# Editing a minibinder against gamma-glutamylcyclotransferase

The target was a gamma-glutamylcyclotransferase from Alphaproteobacteria, possibly one domain of the full protein.

Target sequence: MKTIYIAYGSNLNHEQMAKRCPKASYIGSTILKGWRLIFKSVATIEKDIRKEVPVGVFEISDQCEKALDVYEDYPQLYDKHKLDINLNGKLVTAMTYVMVANYGIAPPSRKYFDVISDGYKNCSLDLDFLFEAKEHSIKADSGEGYESARWNN

Starting binder, an 86-residue helical minibinder: QDLDSLSDDERIELFFELAKEMKDYIFEEKKSYRKLRRRSKGKAKKKIQKALSALNEMAAAVHDAFDNHDIEKILELYKEYKKLAQ

The two are predicted to dock like this:
Amino acid sequence: MKTIYIAYGSNLNHEQMAKRCPKASYIGSTILKGWRLIFKSVATIEKDIRKEVPVGVFEISDQCEKALDVYEDYPQLYDKHKLDINLNGKLVTAMTYVMVANYGIAPPSRKYFDVISDGYKNCSLDLDFLFEAKEHSIKADSGEGYESARWNN
Amino acid sequence: QDLDSLSDDERIELFFELAKEMKDYIFEEKKSYRKLRRRSKGKAKKKIQKALSALNEMAAAVHDAFDNHDIEKILELYKEYKKLAQ
Repeated sequence: MKTIYIAYGSNLNHEQMAKRCPKASYIGSTILKGWRLIFKSVATIEKDIRKEVPVGVFEISDQCEKALDVYEDYPQLYDKHKLDINLNGKLVTAMTYVMVANYGIAPPSRKYFDVISDGYKNCSLDLDFLFEAKEHSIKADSGEGYESARWNN
Repeated sequence: QDLDSLSDDERIELFFELAKEMKDYIFEEKKSYRKLRRRSKGKAKKKIQKALSALNEMAAAVHDAFDNHDIEKILELYKEYKKLAQ
């Protein structure tokens, strides 16, 4: 079975996504209206009627979803949300990961941000959204972001 | 259980299960130690920071083994994890 998965963080990066999900296929990009990109050291999205976030769209196998569940520490760090998206004029139901753990706003590491930035280029997404989220995370830094073993050494 | 006796699907399932179990344990332990760190000072805080560092090293090792699809390394890490988790 195939699932439509949307990425807004490091899984936008095609090299990383191919490694994590060898059977995944990138099928396009779109905009999630009514959501904003947030950094809590690692990326998440939160509802915000005045904002939007660009995303990459992938088709993934059941095995790929299982691998992503491990990578995302599902369900303790991230939980799954189903969203309707416009994909090339068609309304489709997609799945994404949204942080449910109680962490505060904090800036991403340079390494993690660079991976996402390359992912934006891979998907032809507007980098202004990414830099806006980074600037917000610096300005509103709580000091209580998620401490990732991979990104925050 | 012998890895050679498992099908490809069974190996993949085991790989995911063991990695997930270790990551779940590490996540909960780090959460608990972070709470204790906020309330601690001096020598106690130093011990907690050392425990968090060890958990981060274990998490990084599990992540790297999982990212490289290295089931033998996952099994090795799982054996060490079971000693700690007991």

The site comprised the target's helical stretch from Gln63 to Tyr71, the following loop through Leu77, Lys19 and Arg20 on another helix, and loop residues including Tyr103 and Tyr146 to Arg150.

All complexes were modelled, so structures and binding outcomes alike are predictions rather than measurements. Each candidate was made from, and compared with, the best design so far, called the reference. Edited residues belong to the binder, and the partners they touch belong to the target.

## 1. Glu13 to Pro, Glu28 to Arg

In the binder's first helix, Glu13 formed a salt bridge with target Lys66, and Glu28 packed against Gln76. For this variant, predicted affinity declined. Pro13 made no steady contact, Arg28 only grazed Gln76, and binder Ile12 lost Gln63. Proline may have distorted the helix, though neither edit was tested alone.

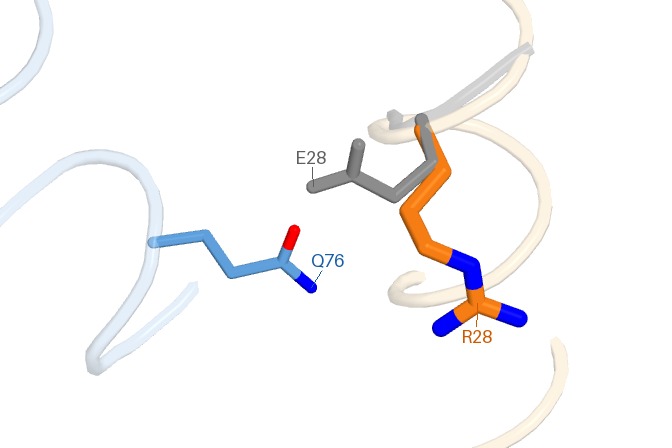
Glu28 to Arg beside target Gln76, with the old side chain gray, the new one orange and target residues blue. The close-ups each come from a single predicted structure, whose polar contacts are dashed; the text goes by what most predictions agree on, which may be fewer bonds.

## 2. Arg37 to Gln, Phe66 to His

Arg37 paired with target Glu147, while Phe66, in the second helix, rested on Ala67, Val70 and Tyr71. There was reason to expect much weaker binding. No reliable binding arrangement emerged. Losing the charge pair or placing polar histidine on a hydrophobic patch could have been responsible.

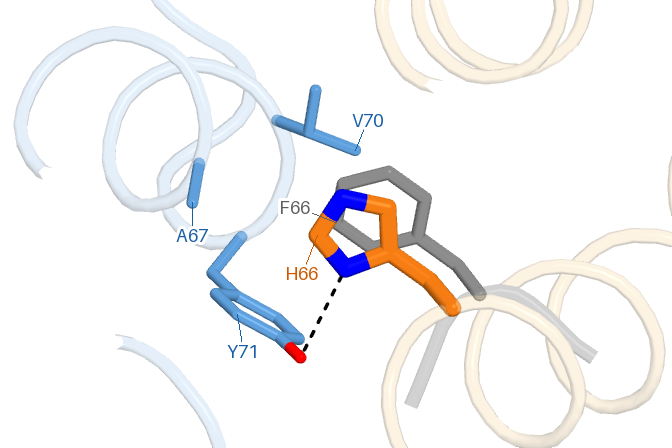
Phe66 to His with target Ala67, Val70 and Tyr71.

## 3. Arg38 to Lys

Arg38, in the first helix, only brushed target Glu144. The edited sequence was predicted to bind about as tightly as the reference. Lys38 gained a salt bridge with Glu144, perhaps too peripheral to matter.

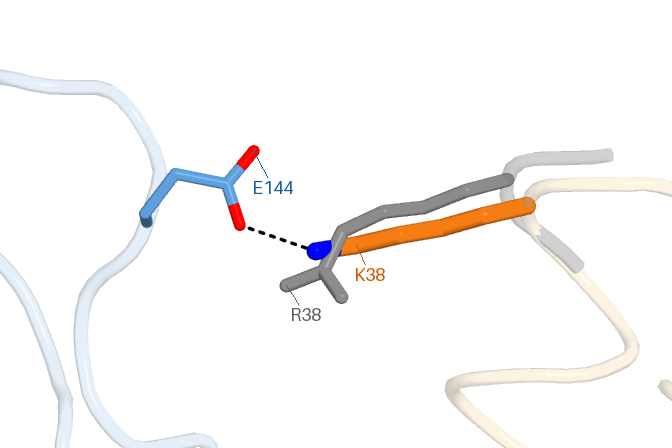
Arg38 to Lys beside target Glu144.

## 4. His63 to Asn

His63, in the second helix, packed against target Tyr71 and Arg150 and hydrogen-bonded to the latter. Predicted affinity improved greatly, and this candidate became the reference. Asn63 kept only the packing on Arg150, so the contacts did not explain the gain. A smaller polar side chain may simply have fitted better.

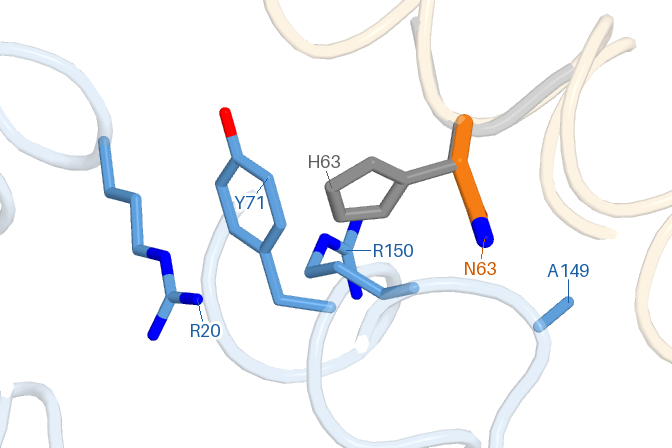
His63 to Asn with target Arg20, Tyr71, Ala149 and Arg150.

## 5. Ala59 to Gly

Ala59, a turn earlier, lay in marginal contact with target Ala149. Binding was expected to be neither stronger nor weaker. Gly59 was just as marginal, suggesting the methyl group had contributed little.

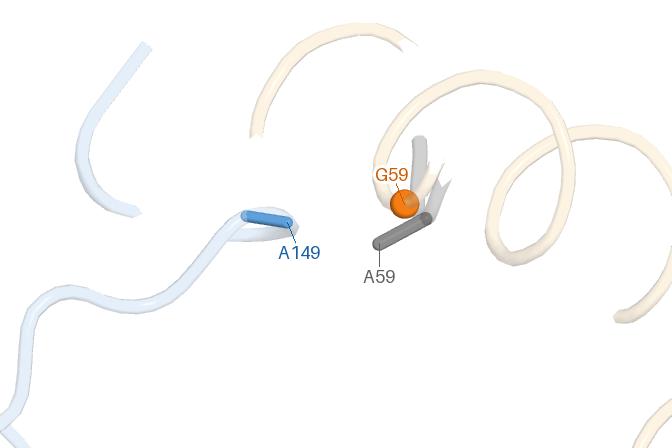
Ala59 to Gly beside target Ala149.

## 6. Glu13 to Trp, Lys20 to Tyr, Lys30 to His

Glu13 paired with target Lys66, Lys20 packed on Val70 and hydrogen-bonded to the Tyr74 backbone, and Lys30 bonded to the Glu147 backbone. This sequence was predicted to bind more loosely. Trp13 packed on Lys66 and Tyr20 added packing on Tyr74, but His30 scarcely reached Glu147. The added aromatic contact apparently did not repay the lost polar bonds.

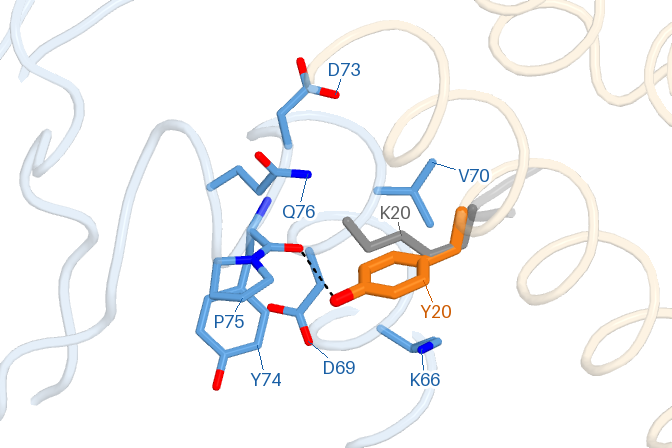
Lys20 to Tyr with target Lys66, Val70, Asp73 and Tyr74 among the surrounding residues.

## 7. Lys23 to Ile, Glu28 to Trp

Binder Lys23 lay against target Val70 and formed a salt bridge with Asp73, close to the like-charged Arg150. Glu28 hydrogen-bonded to Gln76. Computed affinity fell sharply. Ile23 and Trp28 merely packed on Asp73 and Gln76, while binder Lys20 took over the salt bridge. Hydrophobic side chains probably suited these polar partners poorly.

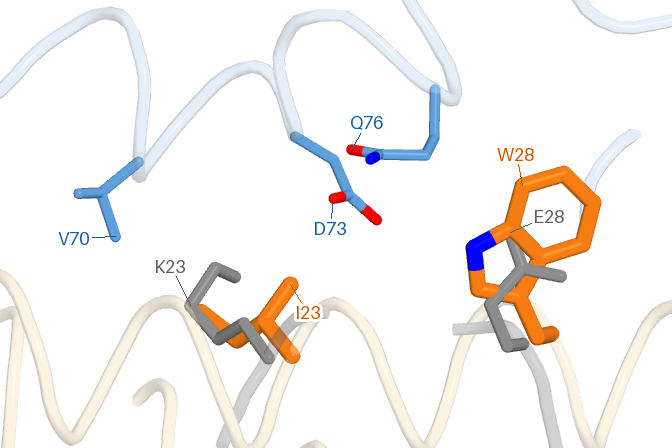
Lys23 to Ile and Glu28 to Trp with target Val70, Asp73 and Gln76.

## 8. Glu13 to Phe, Lys23 to Leu, Ala59 to Met

Glu13 and Lys23 held salt bridges to target Lys66 and Asp73, and Ala59 grazed Ala149. There was reason to expect far weaker binding. The model found no convincing placement for the binder. Removing both charge pairs was a plausible cause, although methionine's bulk could also have contributed.

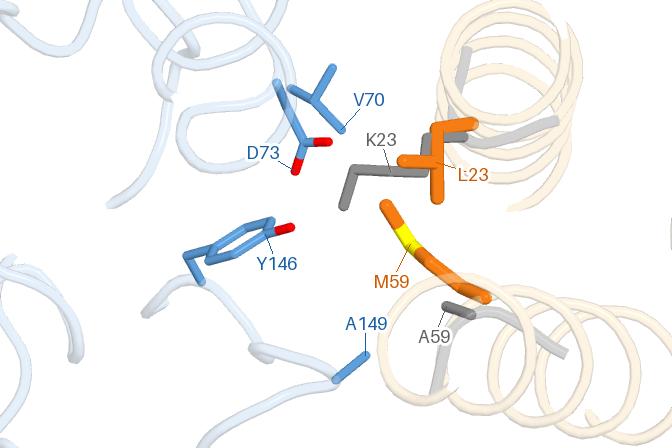
Lys23 to Leu and Ala59 to Met with target Val70, Asp73, Tyr146 and Ala149.

## 9. Asp24 to Asn, Ala59 to Asp

Asp24, in the first helix, packed against target Gln76, and Ala59 skimmed Ala149. Predicted tightness was essentially unchanged. Asn24 added a hydrogen bond involving the backbone and Asp59 packed on Ala149, while binder Lys23 slipped off Val70. These small shifts may have cancelled.

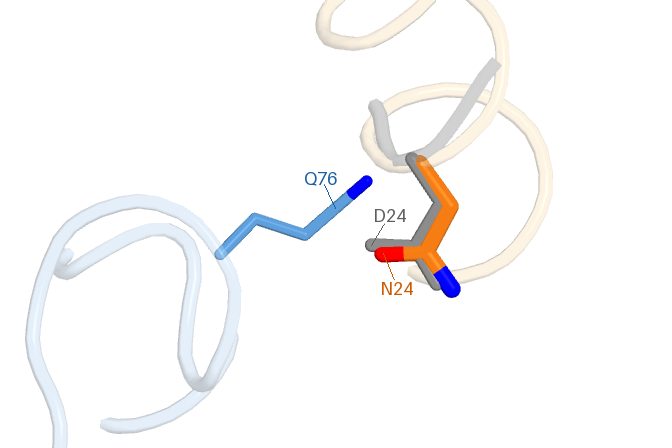
Asp24 to Asn beside target Gln76.

## 10. Glu13 to Gln, Lys23 to Arg, Phe66 to Ile

Glu13 paired with target Lys66, Lys23 touched Val70 and Asp73, and Phe66 covered Val70 and Tyr71. For this variant, predicted affinity dropped steeply. Gln13 hardly reached Lys66, Arg23 kept the salt bridge but left Val70, and Ile66 retained both partners. Preserving charge and hydrophobicity seemed insufficient, perhaps because shape mattered around Val70.

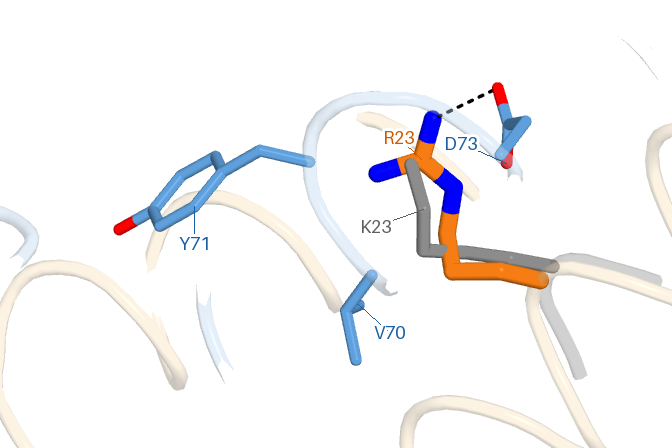
Lys23 to Arg with target Val70, Tyr71 and Asp73.

## 11. Phe27 to Ser

Phe27, in the first helix, lay across target Asp73, Gln76 and Leu77. The edit was expected to weaken binding. Ser27 reached only Gln76, and binder Asp24 and Glu28 lost contacts with that residue. The large ring had probably seated the helix against this loop.

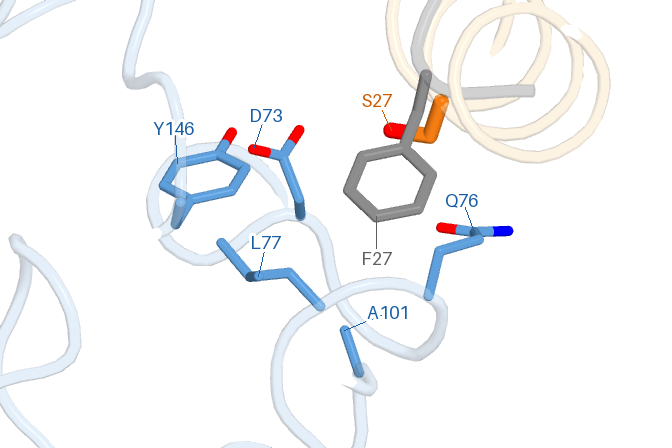
Phe27 to Ser with target Asp73, Gln76, Leu77, Ala101 and Tyr146.

## 12. Asp67 to Glu

Asp67, in the second helix, formed a salt bridge with target Arg150. The sequence containing Glu67 was predicted to bind more loosely. Yet it bridged both Arg20 and Arg150 and packed on Tyr71, so the contacts offered no explanation. The longer side chain may have been costlier to hold in place.

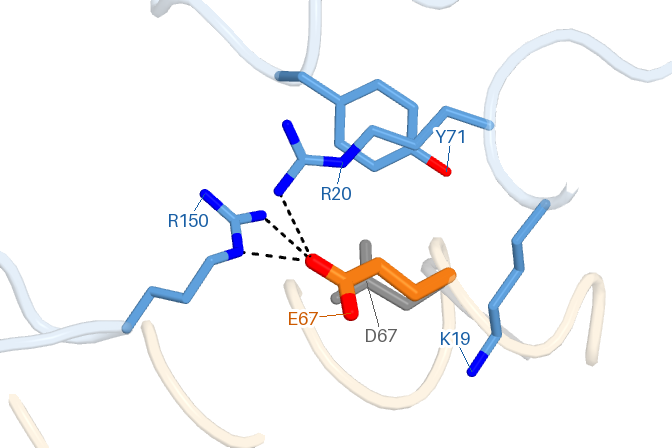
Asp67 to Glu with target Lys19, Arg20, Tyr71 and Arg150.

## 13. Asp24 to Ser, Glu28 to Asn, Asn56 to Gln

Asp24 and Glu28 both met target Gln76, while Asn56, in the second helix, fell just short of firm contact with Glu147 and Ala149. Modelled affinity improved, making this the new reference. Ser24 hydrogen-bonded to Gln76 as Asn28 drew back. Gln56 bonded to the Glu147 backbone and packed on Ala149. Its extra reach plausibly helped, but the edits were not separated.

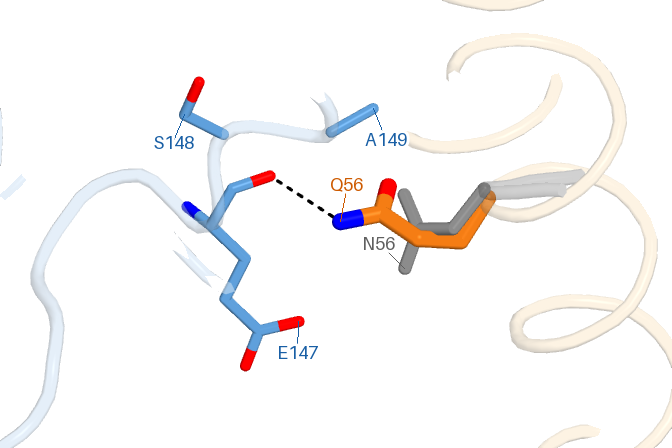
Asn56 to Gln with target Glu147, Ser148 and Ala149.

## 14. Glu13 to Ala, Phe16 to Leu, Arg34 to Asn

Along the first helix, Glu13 paired with target Lys66, Phe16 packed on Gln63, Lys66 and Ala67, and Arg34 leaned on Tyr103. Binding was expected to stay about the same. Ala13 and Asn34 had no lasting contacts, while Leu16 traded Gln63 for Val70. Either the lost contacts were dispensable or leucine compensated.

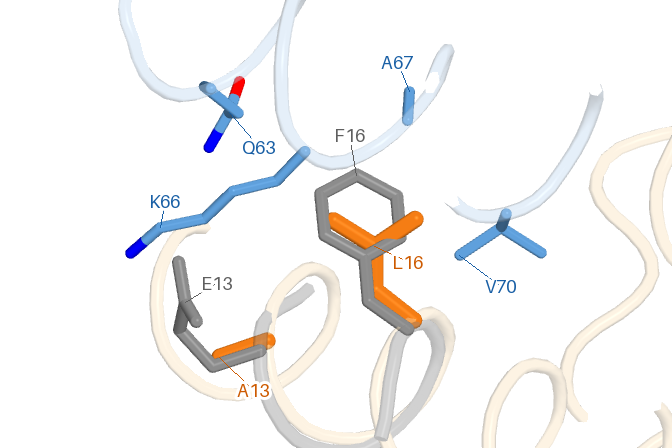
Phe16 to Leu and Glu13 to Ala with target Gln63, Lys66, Ala67 and Val70.

## 15. Phe16 to Tyr, Lys30 to Thr, Asp67 to Ile

Phe16 rested on target Gln63, Lys66 and Ala67, Lys30 brushed Tyr146 and Glu147, and Asp67 touched Tyr71 and paired with Arg150. This sequence was predicted to bind far more loosely. Tyr16 kept the same partners, Thr30 had none, and Ile67 lay against Lys19 and Arg20. Replacing an acid with a hydrophobe amid positive charges was the likeliest cause.

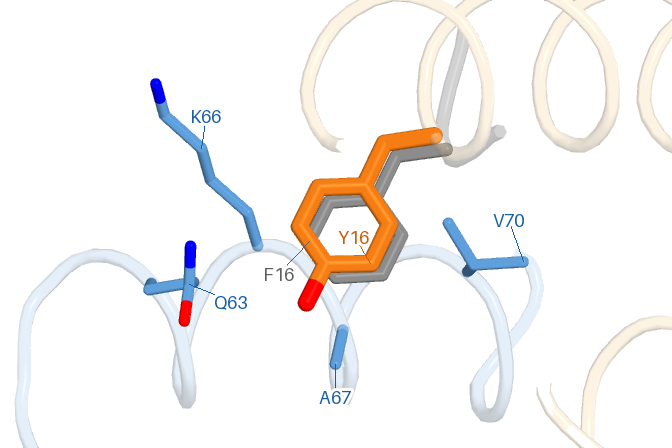
Phe16 to Tyr with target Gln63, Lys66, Ala67 and Val70.

## 16. Phe16 to Leu, His69 to Asn

Phe16 packed on target Gln63, Lys66 and Ala67, while His69, in a binder loop, hydrogen-bonded to the Lys19 backbone. Predicted affinity improved, and the candidate became the reference. Asn69 kept that bond and Leu16 kept Lys66 and Ala67. As in candidate 14, binder Lys20 regained Val70 and Phe27 regained Asp73. Leucine may have let the helix settle better, though it was never tested alone.

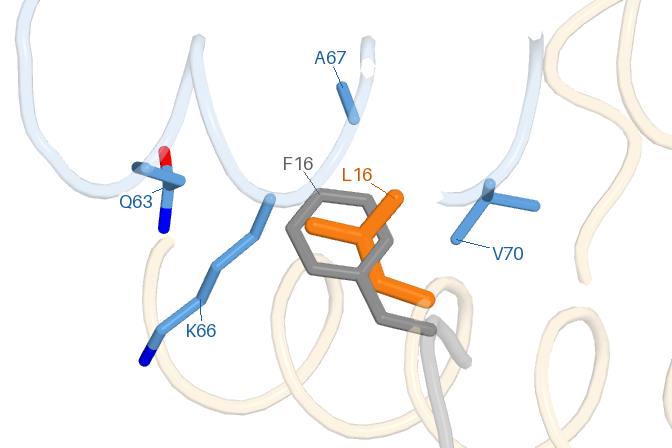
Phe16 to Leu with target Gln63, Lys66, Ala67 and Val70.

## What the target wants from a binder

Candidate 16 was the best overall, with a confidently modelled interface and far stronger predicted binding than the start. It carried Leu16, Ser24, Asn28, Gln56, Asn63 and Asn69.

Final sequence: QDLDSLSDDERIELFLELAKEMKSYIFNEKKSYRKLRRRSKGKAKKKIQKALSALQEMAAAVNDAFDNNDIEKILELYKEYKKLAQ

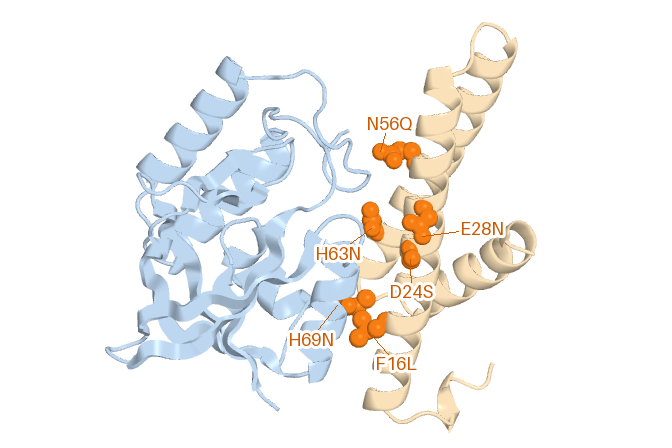
The final complex, with the target pale blue, the binder pale orange and side chains that differ from the start as orange spheres.

The predictions favored hydrophobic cover for the target's helix and adjoining loop: binder Leu16 on Lys66 and Ala67, Phe66 on Val70 and Tyr71, and Phe27 on Gln76 and Leu77. Around these, they favored compact Asn63 and Asp67 facing target Arg150, binder Lys23 paired with Asp73, and neutral hydrogen-bonding side chains at binder positions 24, 56 and 69. Single edits supported only the choices at 27, 63 and 67, with the rest inferred from combinations.

Binder positions 38 and 59 tolerated modest changes. The predictions argued against cutting Phe27 down to serine, lengthening Asp67 and, less certainly, replacing Lys23 or Phe66 or putting bulky hydrophobes opposite polar partners. Extra salt bridges did not by themselves improve predicted binding.